# A nanobody against a Rap1a/Tai family immunity protein

The starting design is a 115-residue nanobody that lies across a helix and a neighbouring loop of a Rap1a/Tai family immunity protein from *Mesorhizobium* sp. AR07. The target sequence may represent just one domain.

Target: MKRNLIGPAALLMSALFAHQANAADAIENVQSLLGACKAGYGTFGNGYCLGYVGGFADAMVDNELAAKQAGLGRLGVICVSDPSPTYGAYVQAFVNWAQAHPANWQESKSNGVLEGLSQTWPCP

Starting nanobody: QVQLVESGGGLVQAGGSLRLSCAASGFTFSGFSMAWYRQAPGKEREWVAAIDYNGDKTKYADSVKGRFTISRDNAKNTVYLQMNSLKPEDTAVYYCYVGISGGYWGQGTQVTVSA

The predicted pose of the binder on its target:
């Protein structure tokens, strides 16, 4: 007779394991990325922000360079000077844009980085 | 992790039309310019068309101007090549391209235009 000991507690344990998402999964929109970028030096959030925003900017610059090297002219999203801006400058451009645009805080983090950087370093 | 998958190629008579699609994944598609290239047997890969990140600027090789139209749908992570008034000279493998980290290519889709 005794077999059905799998009850609500077993379902809760399964739900608890499902809640073990890493902190990167929680940073999905402009508001959460802004919070990460403003977190203190040495925090996971600050490191995530530098890597995400800096890596995004590097890819956008590579994309513009590839278009130029293929003879296609300027088709890039951002047009930076030489030398390229620092990761700190890219992060500050996103932060400035996000703080000025609270109406956009629910938009994806990638849209926010795209807007912030492209408005700071527009292409002609 | 970047993937580009072309589709829509096939056999078509001269004067006909085809629409190629390129489904993109593994990067933020809406942040990057995209291009189409083609390679005919025994020839070097040549650029065909390019489109900027939001679709505002397009460019075409002289051999396809007026016949081909590049477009994109950023909600679907897809770039398109509408090919009209096809000629036997358009016979090639068509490749989707994004210029990130030295470049990523799709597997290509064959277009064959019979006389």
């Amino acid at each position: 007779m005794k077999r059905n000991l799998i009850g609500p507690a077993a379902l809760l344990m399964s739900a608890l394991f499902a809640h073990q998402a890493n902190a990167a999964d929680a940073i999905e929109n402009v508001q959460s990325l802004l919070g990460a970028c403003k977190a203190g030096y040495g925090t996971f959030g600050n490191g995530y922000c530098l890597g995400y925003v800096g890596g995004f900017a590097d890819a956008m610059v590579d994309n513009e360079l590839a278009a130029k090297q293929a003879g296609l002219g300027r088709l890039g999203v951002i047009c930076v000077s030489d030398p390229s801006p620092t990761y700190g400058a890219y992060v500050q451009a996103f932060v400035n844009w996000a703080q000025a645009h609270p109406a956009n805080w629910q938009e994806s983090k990638s849209n926010g980085v795209l807007e912030g950087l492209s408005q700071t370093w527009p292409c002609p | 992790q970047v993937q580009l998958v072309e589709s829509g190629g096939g056999l078509v008579q001269a004067g006909g039309s085809l629409r190629l699609s390129c489904a993109a994944s593994g990067f933020t598609f809406s942040g990057f310019s995209m291009a189409w290239y083609r390679q005919a047997p025994g020839k070097e890969r040549e650029w065909v068309a390019a489109i900027d990140y939001n679709g505002d600027k397009t460019k075409y090789a002289d051999s396809v101007k007026g016949r081909f139209t590049i477009s994109r749908d950023n909600a679907k992570n897809t770039v398109y090549l509408q090919m009209n008034s096809l000629k036997p000279e358009d016979t090639a493998v068509y490749y989707c391209y994004v210029g990130i980290s030295g470049g990523y290519w799709g597997q290509g889709t064959q277009v064959t235009v019979s006389a």

Residues are numbered sequentially along each chain, rather than by an antibody scheme. All structures and outcomes here are computed, with a structure prediction model judging each variant in place of an assay.

In the nanobody's CDR1, Phe32 rests on the target's helical Phe56, Ala59, Met60 and Asn63. The backbones of binder Ser33 and CDR3's Gly99 hydrogen-bond to that same asparagine. CDR2 and framework Trp47 cover the target loop carrying Leu72, Leu75 and Val77. Each trial is compared with the working design, the best found up to that point.

## The CDRs across the helix and loop

Trial 1 combines G31R and I100F. Binder Gly31 grazes target Met60, Val77 and Leu114, while Ile100 rests on target Ala59. Predicted affinity falls sharply, and the model finds no reliable pose. Either larger side chain may crowd the helix.

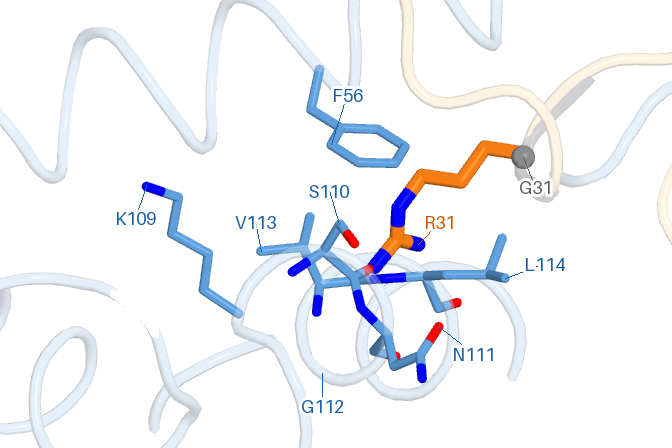
G31R overlaid on the earlier pose near target Phe56, Ser110 and Leu114, with the old side chain gray, the new one orange and target residues blue. These views use one predicted model apiece and draw its polar contacts as dashes; the text goes by what most predictions agree on, which may be fewer bonds.

Trial 2 changes CDR2 with Y53R and K57E. The tyrosine lies against target Val77, and the lysine brushes Arg74, Leu75 and Pro124. The predicted effect is strongly negative, with no dependable docking. Arginine may be a poor substitute for a ring beside valine, though the charge reversal could also matter.

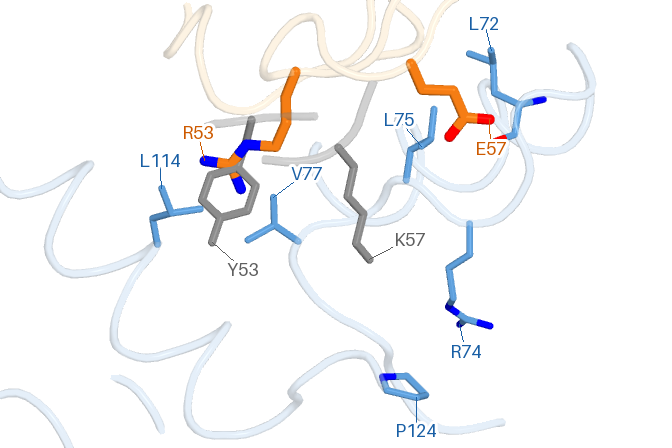
Y53R and K57E beside target Arg74, Leu75, Val77 and Pro124.

Trial 3 makes S33A and G99A at the binder residues whose backbones bond to target Asn63. The serine also contacts target Leu75 and bonds to its backbone. This variant is expected to be a much weaker binder, and its placement is uncertain. Losing the hydroxyl may hurt, as may adding a methyl where glycine approaches the helix.

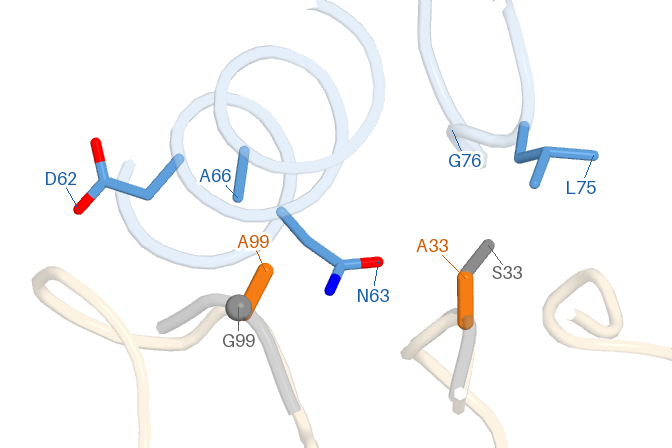
S33A and G99A overlaid on the earlier pose near target Asn63 and Leu75.

In trial 4, T28M replaces a threonine touching target Phe56 and Ser110, and Y53F removes the hydroxyl from the ring on target Val77. Predicted affinity is far lower. No convincing complex emerges, so the contacts cannot explain why.

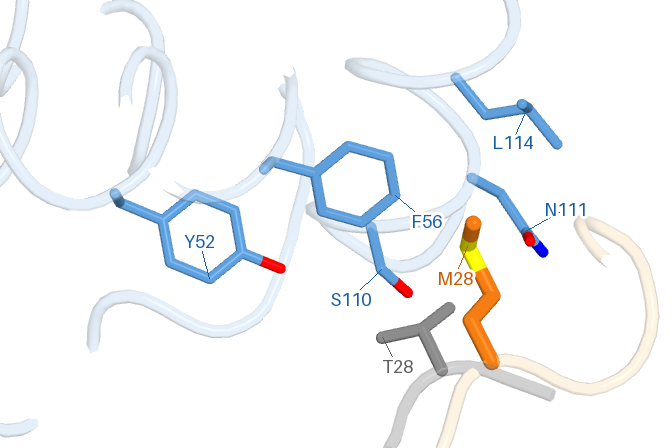
T28M near target Phe56, Ser110 and Leu114.

Trial 5 pairs G31D with S101T. The glycine skims target Met60, Val77 and Leu114, and the serine skims target Asp62. Together they are predicted to weaken binding greatly, leaving the pose unresolved. A carboxylate would plausibly be costly in that tight, greasy spot.

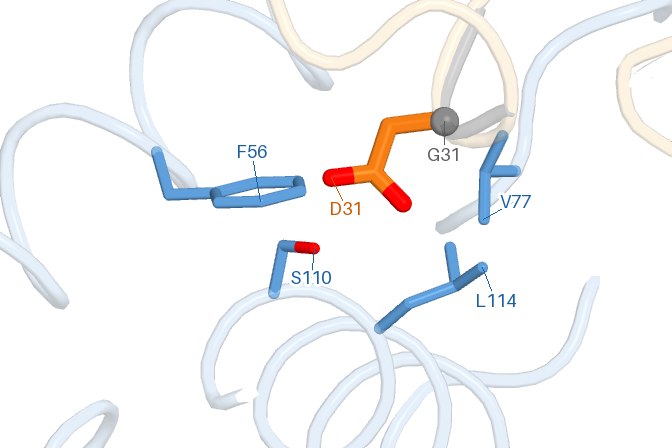
G31D overlaid on the earlier pose near target Phe56, Val77 and Leu114.

Trial 6 brings A50E and Y97N. Binder Ala50 lightly touches target Leu72 and Leu75, and Tyr97 just reaches target Ala66. Predicted affinity drops steeply, without a trustworthy pose. Burying glutamate against leucines is one possible cost, and losing the tyrosine ring is another.

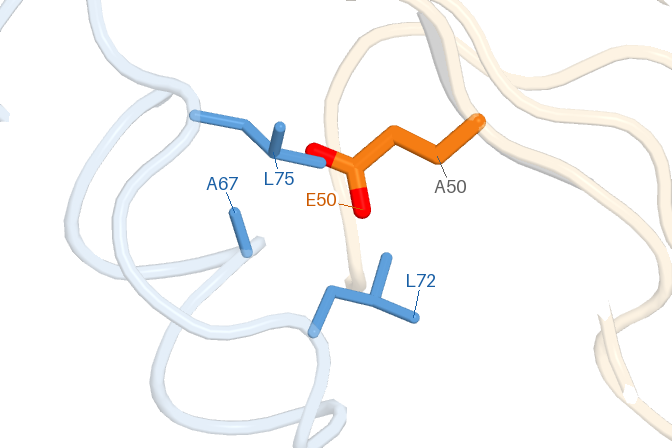
A50E overlaid on the earlier pose near target Ala67, Leu72 and Leu75.

Trial 7 tests S33H and Y97K, replacing the serine that links target Asn63 and Leu75 and the tyrosine near target Ala66. The predicted effect is large and negative. The model cannot place this nanobody with confidence, perhaps because both new side chains are too polar for the alanine and leucine surface.

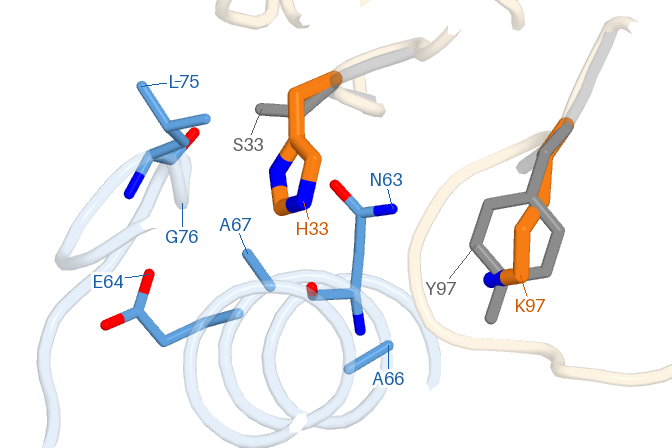
S33H and Y97K overlaid on the earlier pose near target Asn63, Ala66 and Leu75.

Trial 8 makes S33Y and D52S, at binder positions that both contact target Leu75. Predicted affinity rises sharply, and this becomes the working design. Tyr33 gives up the serine's bond to Leu75 but keeps the backbone bond to Asn63, and spreads over target Asn63, Ala66, Ala67, Leu72 and Leu75. Ser52 still touches Leu75. Binder Tyr53 and Lys57 gain hydrogen bonds to the backbones of target Leu75 and Arg74, respectively, while binder Lys59 leaves Leu72. The ring probably fills the space between helix and loop, though the smaller, neutral serine may also let CDR2 settle closer.

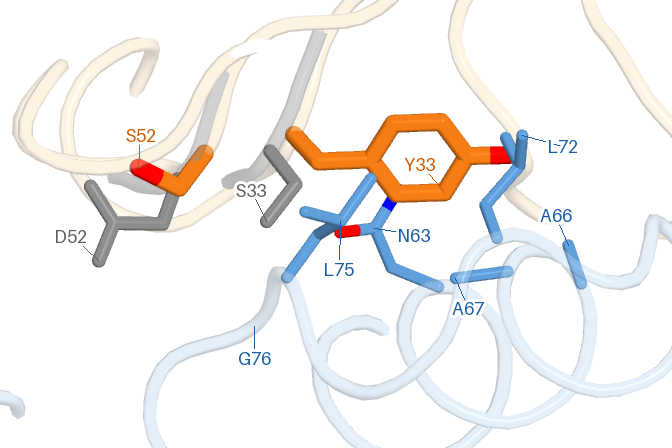
S33Y and D52S among target Asn63, Ala66, Ala67, Leu72 and Leu75.

## The rim near target Leu114 and the centre near Asn63

Trial 9 introduces S30K and I100G. The serine grazes target Val77 and Leu114, and the isoleucine now only brushes target Ala59 and Asp62. Predicted affinity is higher, so both substitutions are carried forward. Lys30 hydrogen-bonds to target Ser108, Ser110 and Asn111 and lies along Leu114. Gly100 makes only light contact, and binder Gly99 loses its bond to the Asn63 backbone, though it still bonds to that residue. Lysine seems well suited to crossing a hydrophobic surface to reach a polar rim, but its share of the gain is not isolated.

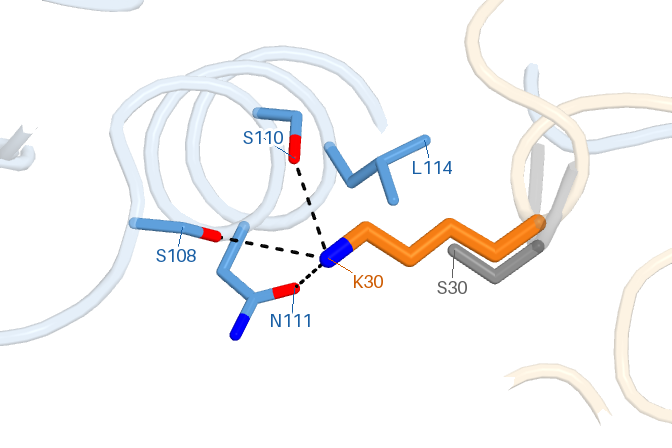
S30K with target Ser108, Ser110, Asn111 and Leu114.

Trial 10 combines A50S, at the edge of target Leu72 and Leu75, with Y53G, replacing the ring on target Gly76 and Val77. A much weaker binder is expected. Ser50 changes little, and Gly53 keeps the backbone bond to Leu75 but loses the ring's contacts. Binder Asn54 picks up Val77, while Lys30 loses its bonds to target Ser108 and Ser110, and Phe32 leaves target Phe56. The ring may therefore help seat CDR1 as well.

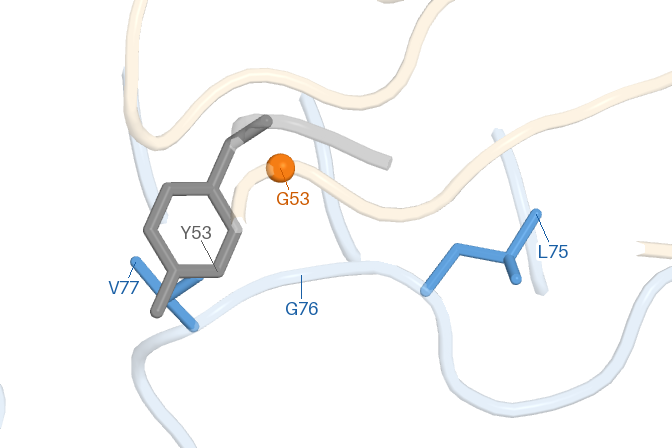
Y53G beside target Leu75, Gly76 and Val77.

In trial 11, Y33K replaces the ring between the target's helix and loop, and G99L replaces the glycine bonded to target Asn63. Predicted affinity falls a long way, and no pose is well supported. Lysine would put a charge among nonpolar residues, and leucine may not fit.

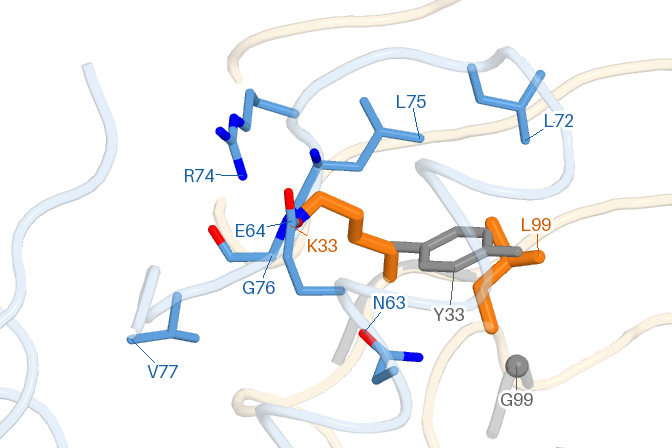
Y33K and G99L overlaid on the earlier pose near target Asn63, Leu72 and Leu75.

Trial 12 makes G31A and Y33G. Gly31 skims the target surface around Phe56, Met60 and Leu114, while Tyr33 spans Asn63 to Leu75. The predicted effect is strongly negative. Ala31 gains contact with Phe56, Met60 and Leu114, and binder Thr28 with Ser110, but Gly33 keeps only its backbone bond. Binder Lys30 again loses Ser108 and Ser110, and Phe32 loses Phe56. The added methyl apparently cannot replace the ring, and may itself shift CDR1.

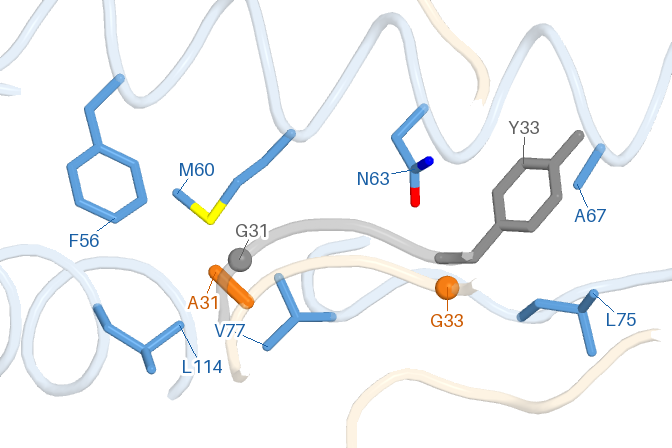
G31A and Y33G near target Phe56, Met60, Asn63 and Leu75.

Trial 13 tests Y33I and G99K, again at the binder residues bonded to target Asn63. The pair is predicted to weaken binding severely, and the docking is unreliable. Isoleucine may lack the ring's reach, or lysine may crowd the helix.

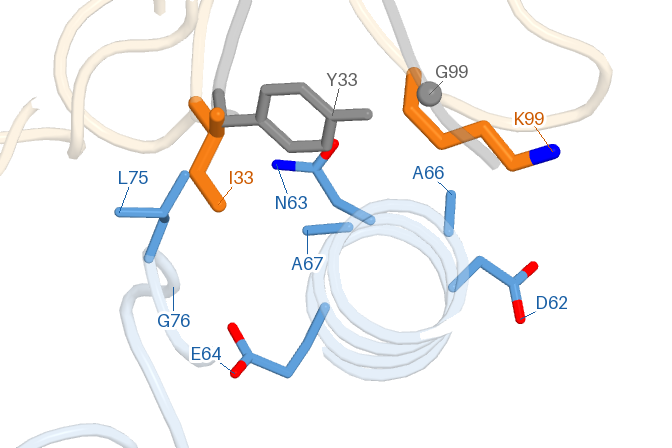
Y33I and G99K near target Asn63, Ala66, Ala67 and Leu75.

Trial 14 restores the original serines with K30S and Y33S, replacing the lysine at the target's polar rim and the tyrosine against its leucines. Predicted affinity is far lower, with no credible pose. This suggests that the earlier gains depend on at least one of these long side chains.

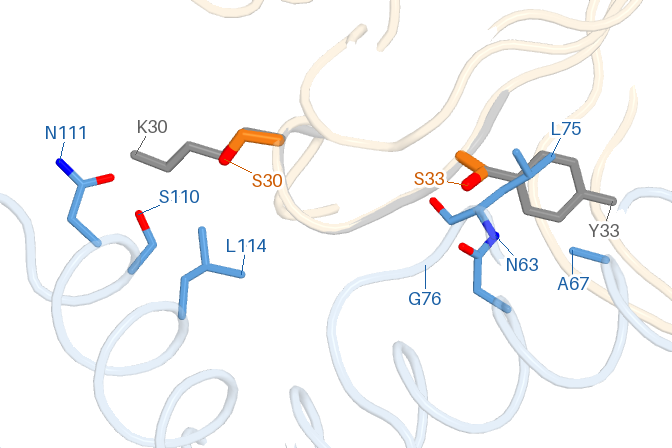
K30S and Y33S overlaid on the earlier pose near target Asn63, Leu75 and Asn111.

## The Leu75 loop and its surroundings

Trial 15 pairs S52Y with G99I. The serine sits against target Leu75, and the glycine bonds to target Asn63. Predicted affinity plunges, and the binding mode is left undefined. Either site may lack room for such bulk.

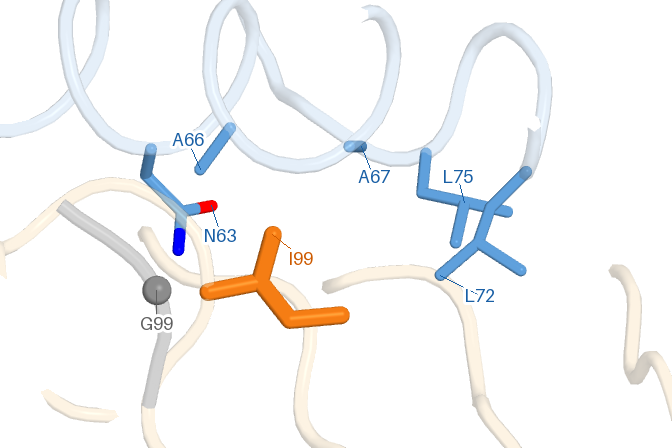
G99I overlaid on the earlier pose near target Asn63, Ala66 and Leu75.

Trial 16 makes Y53W and S101K. The tyrosine covers target Gly76 and Val77, and the serine only grazes target Asp62. The pair is predicted to strengthen binding and joins the working design. Trp53 retains the tyrosine's contacts, including the backbone bond to Leu75, adds a hydrogen bond to the Gly76 backbone and reaches target Leu114. Lys101 remains in faint contact with Asp62. The broad indole and its NH donor are the likelier explanation, although lysine's attraction to the aspartate could contribute.

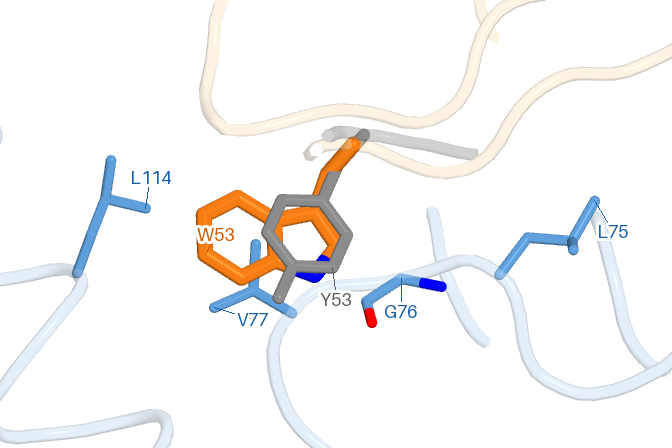
Y53W with target Leu75, Gly76, Val77 and Leu114.

Trial 17 combines Y33D, at the ring lying on target Ala66, Ala67, Leu72 and Leu75, with K101R near target Asp62. The predicted effect is heavily negative, and no firm pose is found. Since arginine preserves the charge at a marginal contact, aspartate in the nonpolar hollow is the stronger suspect.

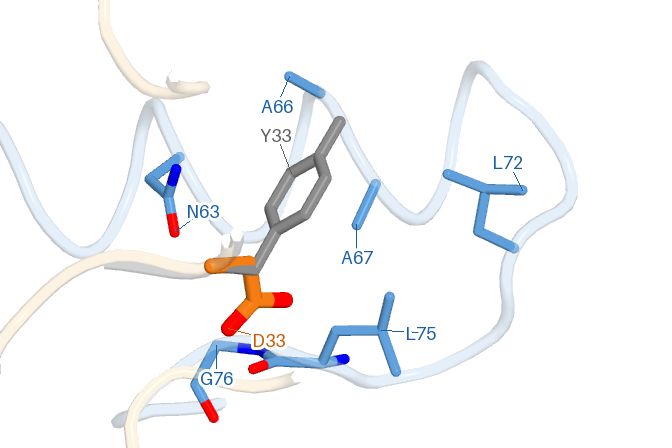
Y33D overlaid on the earlier pose near target Ala66, Ala67, Leu72 and Leu75.

Trial 18 makes G31Y and F32L. The glycine lightly touches the target around Met60 and Leu114, and the phenylalanine covers target Phe56, Ala59, Met60 and Asn63. Predicted affinity is much lower. Tyr31 contacts Phe56, Met60, Ser110 and Leu114 and hydrogen-bonds to Ser110 and Asn111, but Leu32 retains only Asn63. Binder Lys30 loses its hold on Ser108 and Ser110. The new ring seems to compete with the lysine, while leucine leaves the helix poorly covered.

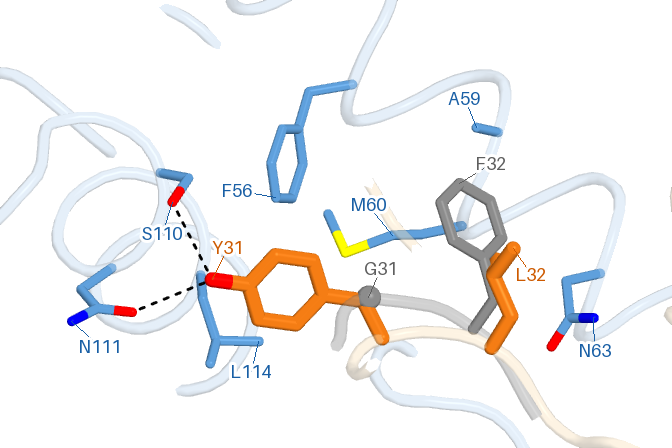
G31Y and F32L near target Phe56, Met60, Asn63, Ser110 and Asn111.

## The whole interface

The best design comes from trial 16 and carries S30K, S33Y, D52S, Y53W, I100G and S101K. Its interface is confidently modelled, and its predicted affinity is far above that of the start.

Final nanobody: QVQLVESGGGLVQAGGSLRLSCAASGFTFKGFYMAWYRQAPGKEREWVAAISWNGDKTKYADSVKGRFTISRDNAKNTVYLQMNSLKPEDTAVYYCYVGGKGGYWGQGTQVTVSA

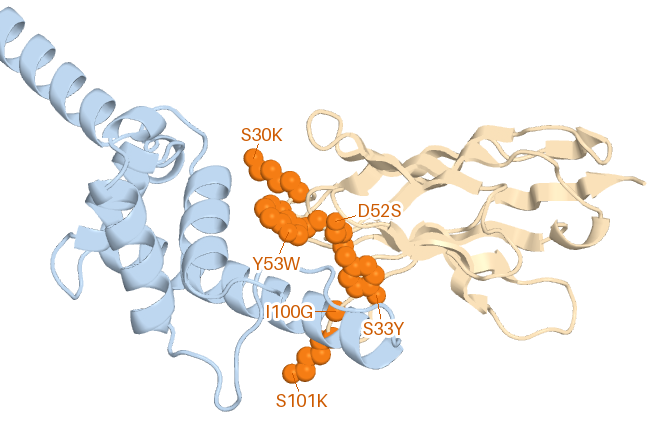
The final complex, with the target pale blue, the binder pale orange and side chains that differ from the start as orange spheres.

Substitutions always came in pairs, so preferences at single positions are inferences. The predictions favor aromatic side chains at the centre of the binder: Phe32 on the target's Phe56 and Met60, Tyr33 between its helix and leucine loop, and Trp53 over Gly76, Val77 and Leu114. Around these, they favor a long hydrogen-bond donor, Lys30, reaching target Ser108, Ser110 and Asn111. Small, neutral Ser52 suits the spot beside target Leu75, and Lys57 bonds to the backbones of target Arg74 and Pro124. The backbones of binder Tyr33 and Gly99 hold target Asn63.

The predictions disfavor replacing the glycines at binder positions 31 and 99, removing the rings at 32, 33 or 53, and placing charges against the target's leucines. They also disfavor new contacts that come at the expense of those made by the central rings and Lys30.